Scientist: This site on DNA polymerase III subunit delta mixes greasy side chains with charged ones across neighbouring helices. How can a binder cover the former while satisfying the latter?

The target is: MIDLVNVLYGKNEYLVQEKLNEKIKETNVDEININIYDLQETKSEDIIEDLRTVSFFSERKVIVVKNIKELLNEDDTVINDWIKYLDKPNPDVYLFIILDGELVSENYSLGKAIFKIAYIEEIGELKKDEYPFYIESLLKKKGFEITAKASKELISRTNYDLNLVAQELEKLMLYNFDTKIIDIDSVSELVSRNLEENIYELTNNLLNNNSSKTIEIYYDLLARSEDPLRIMNSIVNKIRDLIHTKLLIAKGYSQEDIEKHFNIKSGVAYYLVKNANQLPSELLEGYLERLSKLDFDIKTGKLDKKIGLEIFILGA

The starting minibinder is: MTEKEKRIKEYGERSNKILDILVKLIIAALHSDDIDDSLEKILTYNKLYDRVEGNYLQYAAEVEKEQ

Colleague: It lays two helices across the site. All structures and effects on binding here come from computation, without any measurement. Binder residues run to 67; the target residues we discuss are numbered above 200.

Scientist: What happens with arginine in place of Val23, leucine in place of Ile26, tyrosine in place of His31 and phenylalanine in place of Tyr56?

Colleague: Together they are predicted to strengthen binding, giving a new running best. On helix 1, Arg23 still meets Leu288 and Glu289, Leu26 trades Ile243 and Leu288 for Arg240, and Tyr31 reaches Ser281 and hydrogen-bonds to Glu285, which histidine only grazes. On helix 2, Phe56 keeps Leu229 and Lys299. The pose also shifts, and no single mutation can take credit.

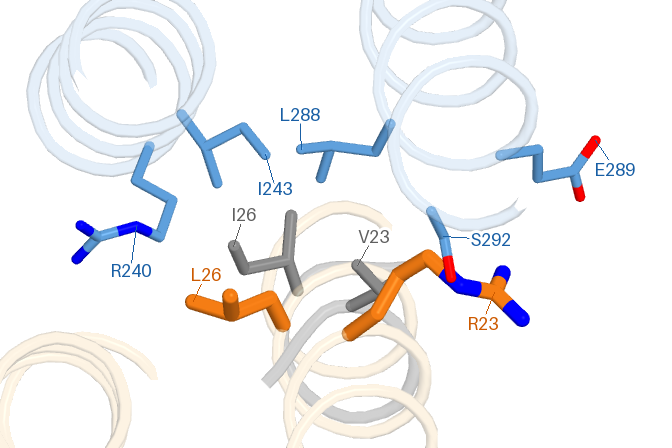
Arginine in place of Val23 and leucine in place of Ile26 near Arg240, Leu288 and Glu289, with old side chains gray, new ones orange and target residues blue. Dashes in these pictures mark polar contacts in a single prediction; the description keeps to bonds found in a majority of the models.

Scientist: And glutamine in place of Glu53, on helix 2?

Colleague: That is expected to help, and it carries forward. Glutamate forms a salt bridge with Lys299 but sits near negatively charged Asp295. Neutral glutamine hydrogen-bonds to both, and to Asn233, so it probably removes repulsion while still satisfying this polar patch.

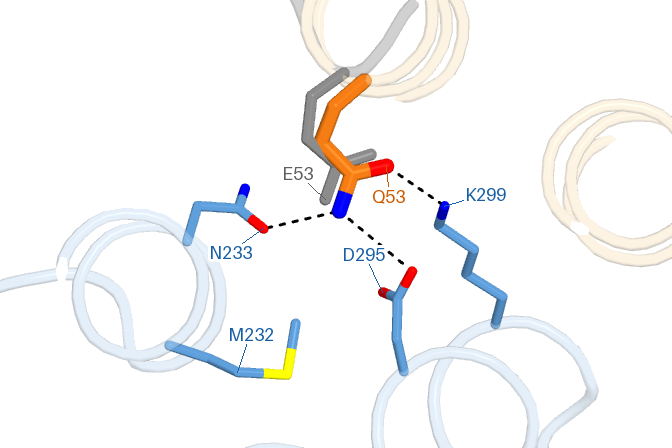
Glutamine in place of Glu53, beside target Asn233, Asp295 and Lys299.

Scientist: What about methionine in place of Leu30 with glutamate in place of Ile35?

Colleague: This variant is predicted to bind far worse, so the running best stands. Met30 keeps Ile243 and Ser281 and adds Glu285. On helix 2, Glu35 retains Lys251 but loses Ala250, while nearby Leu39 leaves Leu248 and Ile42 leaves Ile243. Thinner nonpolar coverage may be the cost.

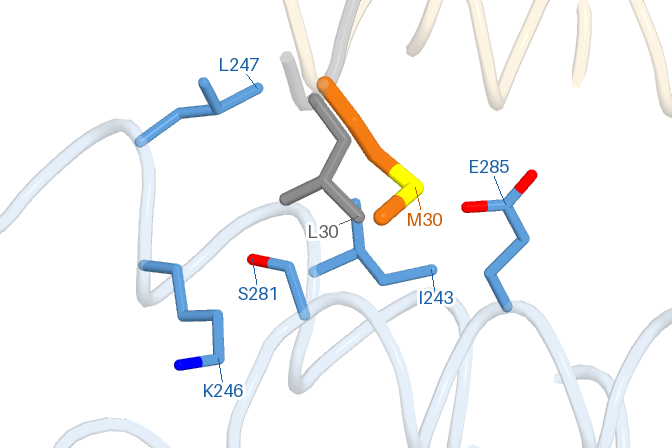
Methionine in place of Leu30, near target Ile243, Ser281 and Glu285.

Scientist: How do alanine in place of Gly12 and histidine in place of Asn16 fare?

Colleague: They are predicted to improve binding, and both join the running best. On helix 1, Ala12 rests against Lys299, which glycine hardly reaches. His16 keeps Phe296 but gives up asparagine's hydrogen bonds to Asp295 and Lys299. A steadier helix or ring-to-ring contact might outweigh that loss.

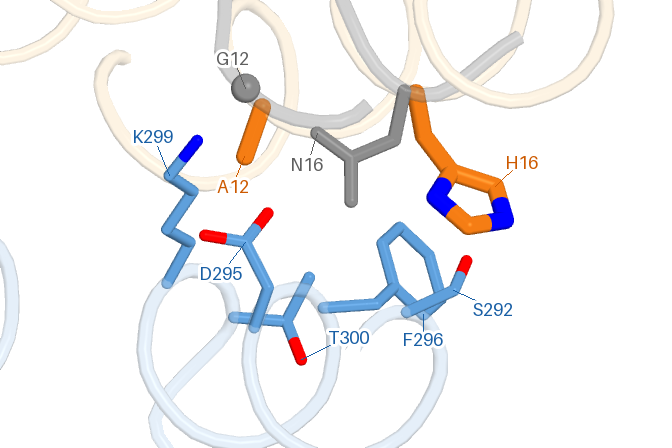
Histidine in place of Asn16 and alanine in place of Gly12, near target Asp295, Phe296 and Lys299.

Scientist: Suppose we put valine in place of Ile42?

Colleague: Predicted binding is essentially unchanged, and isoleucine stays. The shorter side chain on helix 2 keeps His244 but loses Ile243 and Leu247, suggesting that those contacts are dispensable here.

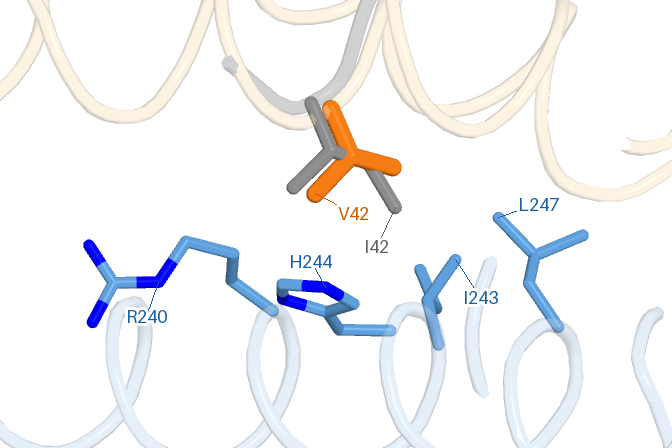
Valine in place of Ile42, beside target Ile243, His244 and Leu247.

Scientist: What of glutamine in place of Lys9, histidine in place of Leu30, tyrosine in place of Leu39 and asparagine in place of Tyr49?

Colleague: These are expected to hurt badly, and none is kept. In the running best, Lys9 touches Thr300, Leu30 and Leu39 cover Ile243 and Leu247 respectively, and Tyr49 spans Asn233, Val236 and Asn237. The variant cannot be placed reliably, so disrupted nonpolar packing is only a guess.

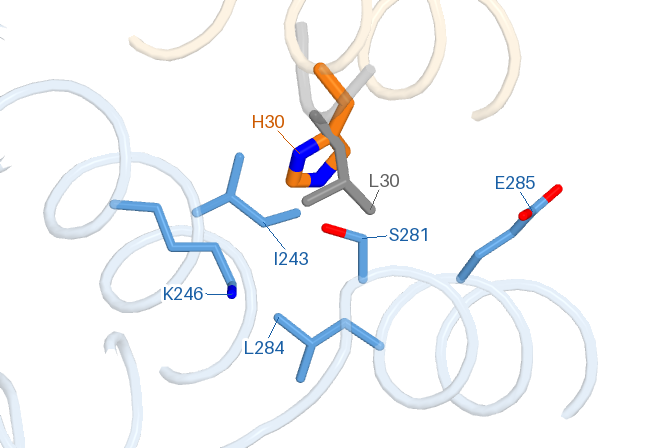
Histidine in place of Leu30, overlaid on the earlier design's pose near target Ile243, Lys246 and Ser281.

Scientist: And histidine in place of Tyr31, alanine in place of Ser38, phenylalanine in place of Tyr45 and lysine in place of Glu64?

Colleague: That variant is expected to be a much weaker binder and is dropped. His31 keeps the hydrogen bond to Glu285 but loses Ser281. On helix 2, Ala38 retains Leu247, Phe45 adds Val236 to Arg240, and position 64 still has no stable partner. Elsewhere, Tyr49 loses its hydrogen bond to Asn233. These modest changes do not readily explain so large a drop.

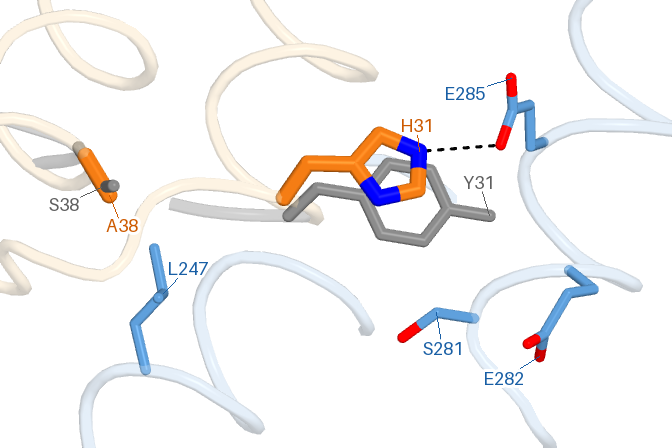
Histidine in place of Tyr31 and alanine in place of Ser38, near target Leu247, Ser281 and Glu285.

Scientist: What if we restore glycine in place of Ala12 and isoleucine in place of Leu26?

Colleague: It is predicted to bind about as well, leaving the running best unchanged. Gly12 nearly loses Lys299, and Ile26 keeps Arg240 and Ile243 but leaves Leu288. His16 gains a hydrogen bond to Asp295, which may compensate. Neither Ala12 nor Leu26 appears essential.

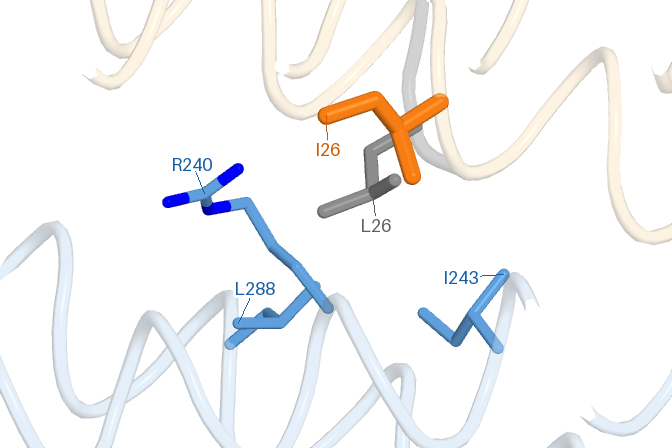
Isoleucine in place of Leu26, among target Arg240, Ile243 and Leu288.

Scientist: What does leucine in place of Glu64 do?

Colleague: It is expected neither to help nor to hurt, so glutamate remains. Some contacts shift elsewhere, but neither side chain engages the target consistently, which probably explains the indifference.

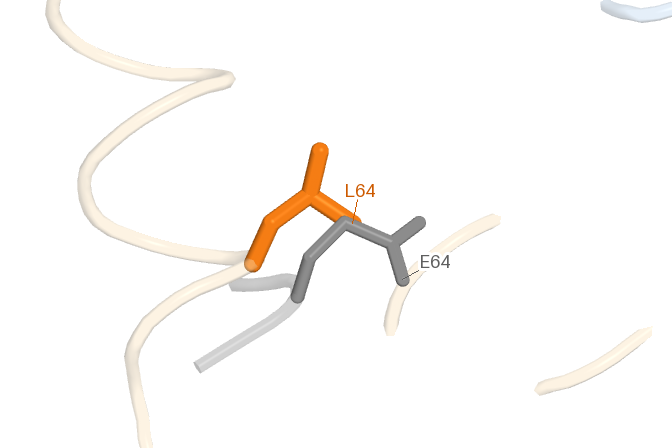
Leucine in place of Glu64, with no target residue near enough to draw.

Scientist: Consider glutamate in place of Lys9, valine in place of Leu30, serine in place of Asn46 and phenylalanine in place of Tyr49.

Colleague: The combination is predicted to impair binding severely and is discarded. No dependable pose emerges, so its contacts are unknown. In the running best, Asn46 hydrogen-bonds to Arg240 and Tyr49 to Asn233. Serine is shorter and phenylalanine lacks the hydroxyl, so both bonds could suffer, though the other mutations may also contribute.

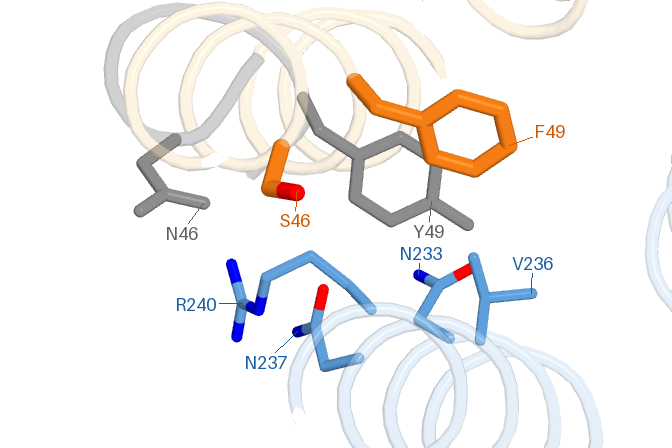
Phenylalanine in place of Tyr49 and serine in place of Asn46, overlaid on the earlier design's pose near target Asn233 and Arg240.

Scientist: How about serine in place of Arg23 and proline in place of Leu30?

Colleague: They are predicted to weaken binding greatly, and neither stays. Ser23 loses Leu288 and Glu289, while Pro30 touches Leu247 instead of Ile243, Lys246 and Ser281. Leu26 and Tyr31 lose contacts too. Proline lacks a backbone hydrogen-bond donor and may distort helix 1, but its effect is not isolated.

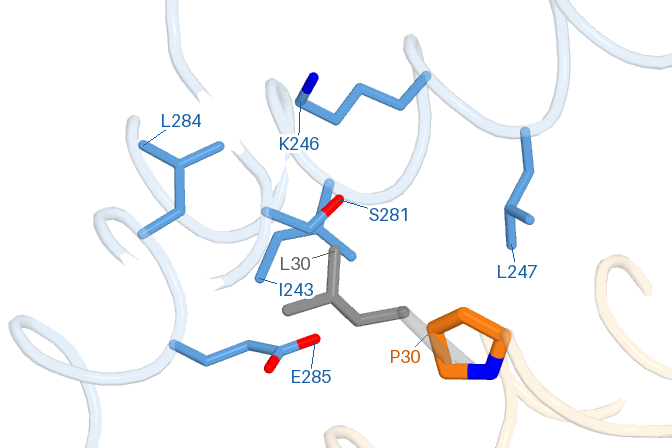
Proline in place of Leu30, near target Ile243, Leu247 and Ser281.

Scientist: And tryptophan in place of both Glu13 and Leu26, with tyrosine in place of both Asp50 and Phe56?

Colleague: This one is predicted to bind much worse and is set aside. Trp13 keeps Phe296, Tyr56 keeps Lys299, and Tyr50 hydrogen-bonds to Asp241 instead of Asn237. Trp26 retains Arg240 and Ile243 but loses Leu288, and Arg23 leaves Leu288 and Glu289. The added bulk may keep helix 1 from seating closely.

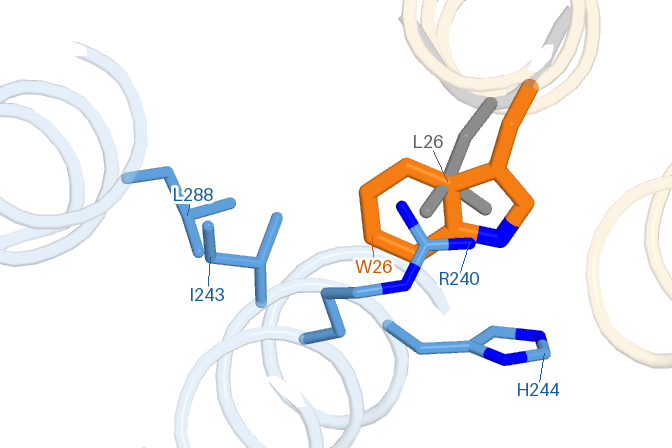
Tryptophan in place of Leu26 near target Arg240, Ile243 and Leu288, with the old binder overlaid on the new pose.

Scientist: What follows from serine in place of Tyr49?

Colleague: That is expected to hurt, so tyrosine stays. Its ring lies along Asn233, Val236 and Asn237, with a hydrogen bond to Asn233, whereas serine only brushes Asn233. Gln53 also loses its bond to Asp295. Reach seems to matter at this helix 2 position.

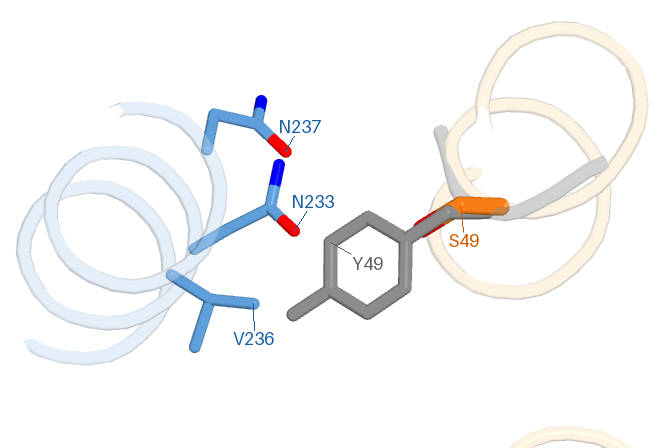
Serine in place of Tyr49, facing target Asn233, Val236 and Asn237.

Scientist: And methionine in place of Leu30 on its own?

Colleague: Predicted binding hardly moves, and leucine is retained. Methionine, similarly sized and nonpolar, keeps Ile243 and Ser281 while exchanging Lys246 for Glu285. This points to Glu35 as the likely problem in the earlier pairing, although that variant lacks Ala12 and His16.

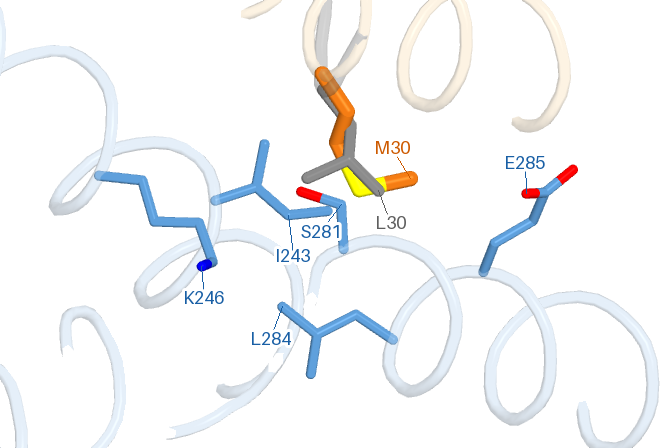
Methionine in place of Leu30, beside target Ile243, Lys246, Ser281 and Glu285.

Scientist: What about isoleucine in place of Ala29?

Colleague: That mutation alone is predicted to weaken binding sharply, and it is rejected. Alanine on helix 1 just grazes Leu247, and the variant has no trustworthy pose. Perhaps a larger, branched side chain crowds the target or the binder's other helix; the contacts cannot say.

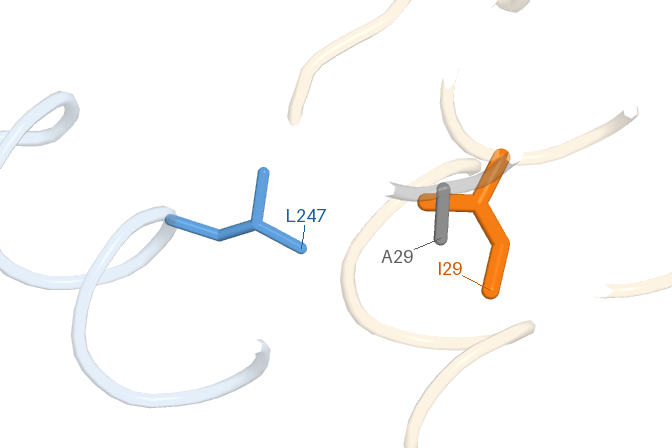
Isoleucine in place of Ala29, overlaid on the earlier design's pose beside target Leu247.

Scientist: And threonine in place of Asp50 with histidine in place of Gln53?

Colleague: The result is expected to be a far weaker binder, so neither is adopted. Thr50 loses the hydrogen bond to Asn237. His53 still bonds to Lys299, but no longer to Asn233 or Asp295, and distant Tyr31 loses its bond to Glu285. A depleted polar network is a plausible cause.

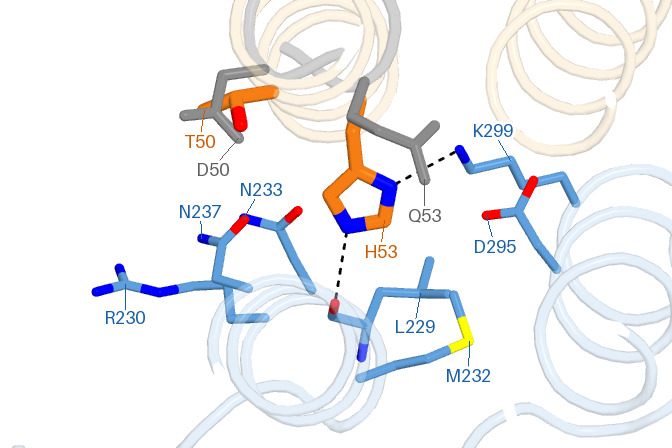
Histidine in place of Gln53 and threonine in place of Asp50, near target Asn233, Asn237, Asp295 and Lys299.

Scientist: Which design comes out best overall?

Colleague: The one carrying Ala12, His16, Arg23, Leu26, Tyr31, Gln53 and Phe56. It is predicted to bind far better than the start, with a confidently modelled interface.

Its sequence is: MTEKEKRIKEYAERSHKILDILRKLLIAALYSDDIDDSLEKILTYNKLYDRVQGNFLQYAAEVEKEQ

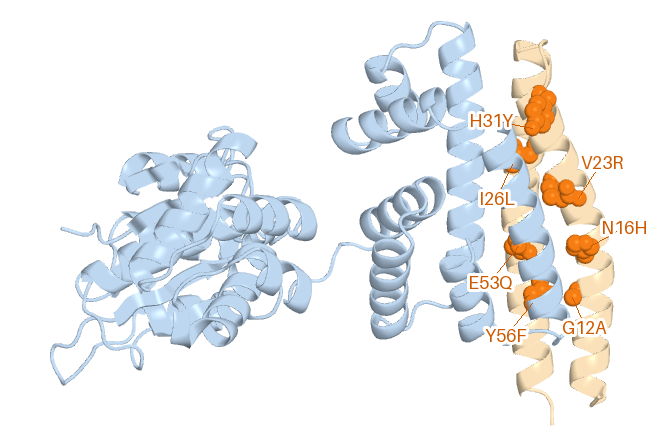
The whole final complex, with the target pale blue, the binder pale orange and side chains that differ from the start as orange spheres.

Scientist: So what does this target want from a binder?

Colleague: The predictions most clearly favor a neutral hydrogen-bonding side chain at binder position 53, among Asn233, Asp295 and Lys299, tyrosine's reach at 49, and a small residue at 29. They also suggest medium-sized nonpolar residues at 26 and 30 against Ile243, and at 35 beside Ala250.

His16 against Phe296, Arg23 along Leu288 and Glu289, and hydrogen bonds from Tyr31, Asn46 and Asp50 extend the modelled interface, though their support comes only from combined mutations. Valine at 42 and leucine at 64 appear tolerated. The predictions argue against isoleucine at 29, serine at 49 and negative charge beside Asp295, and more tentatively against glutamate at 35, proline at 30 and tryptophan at 26.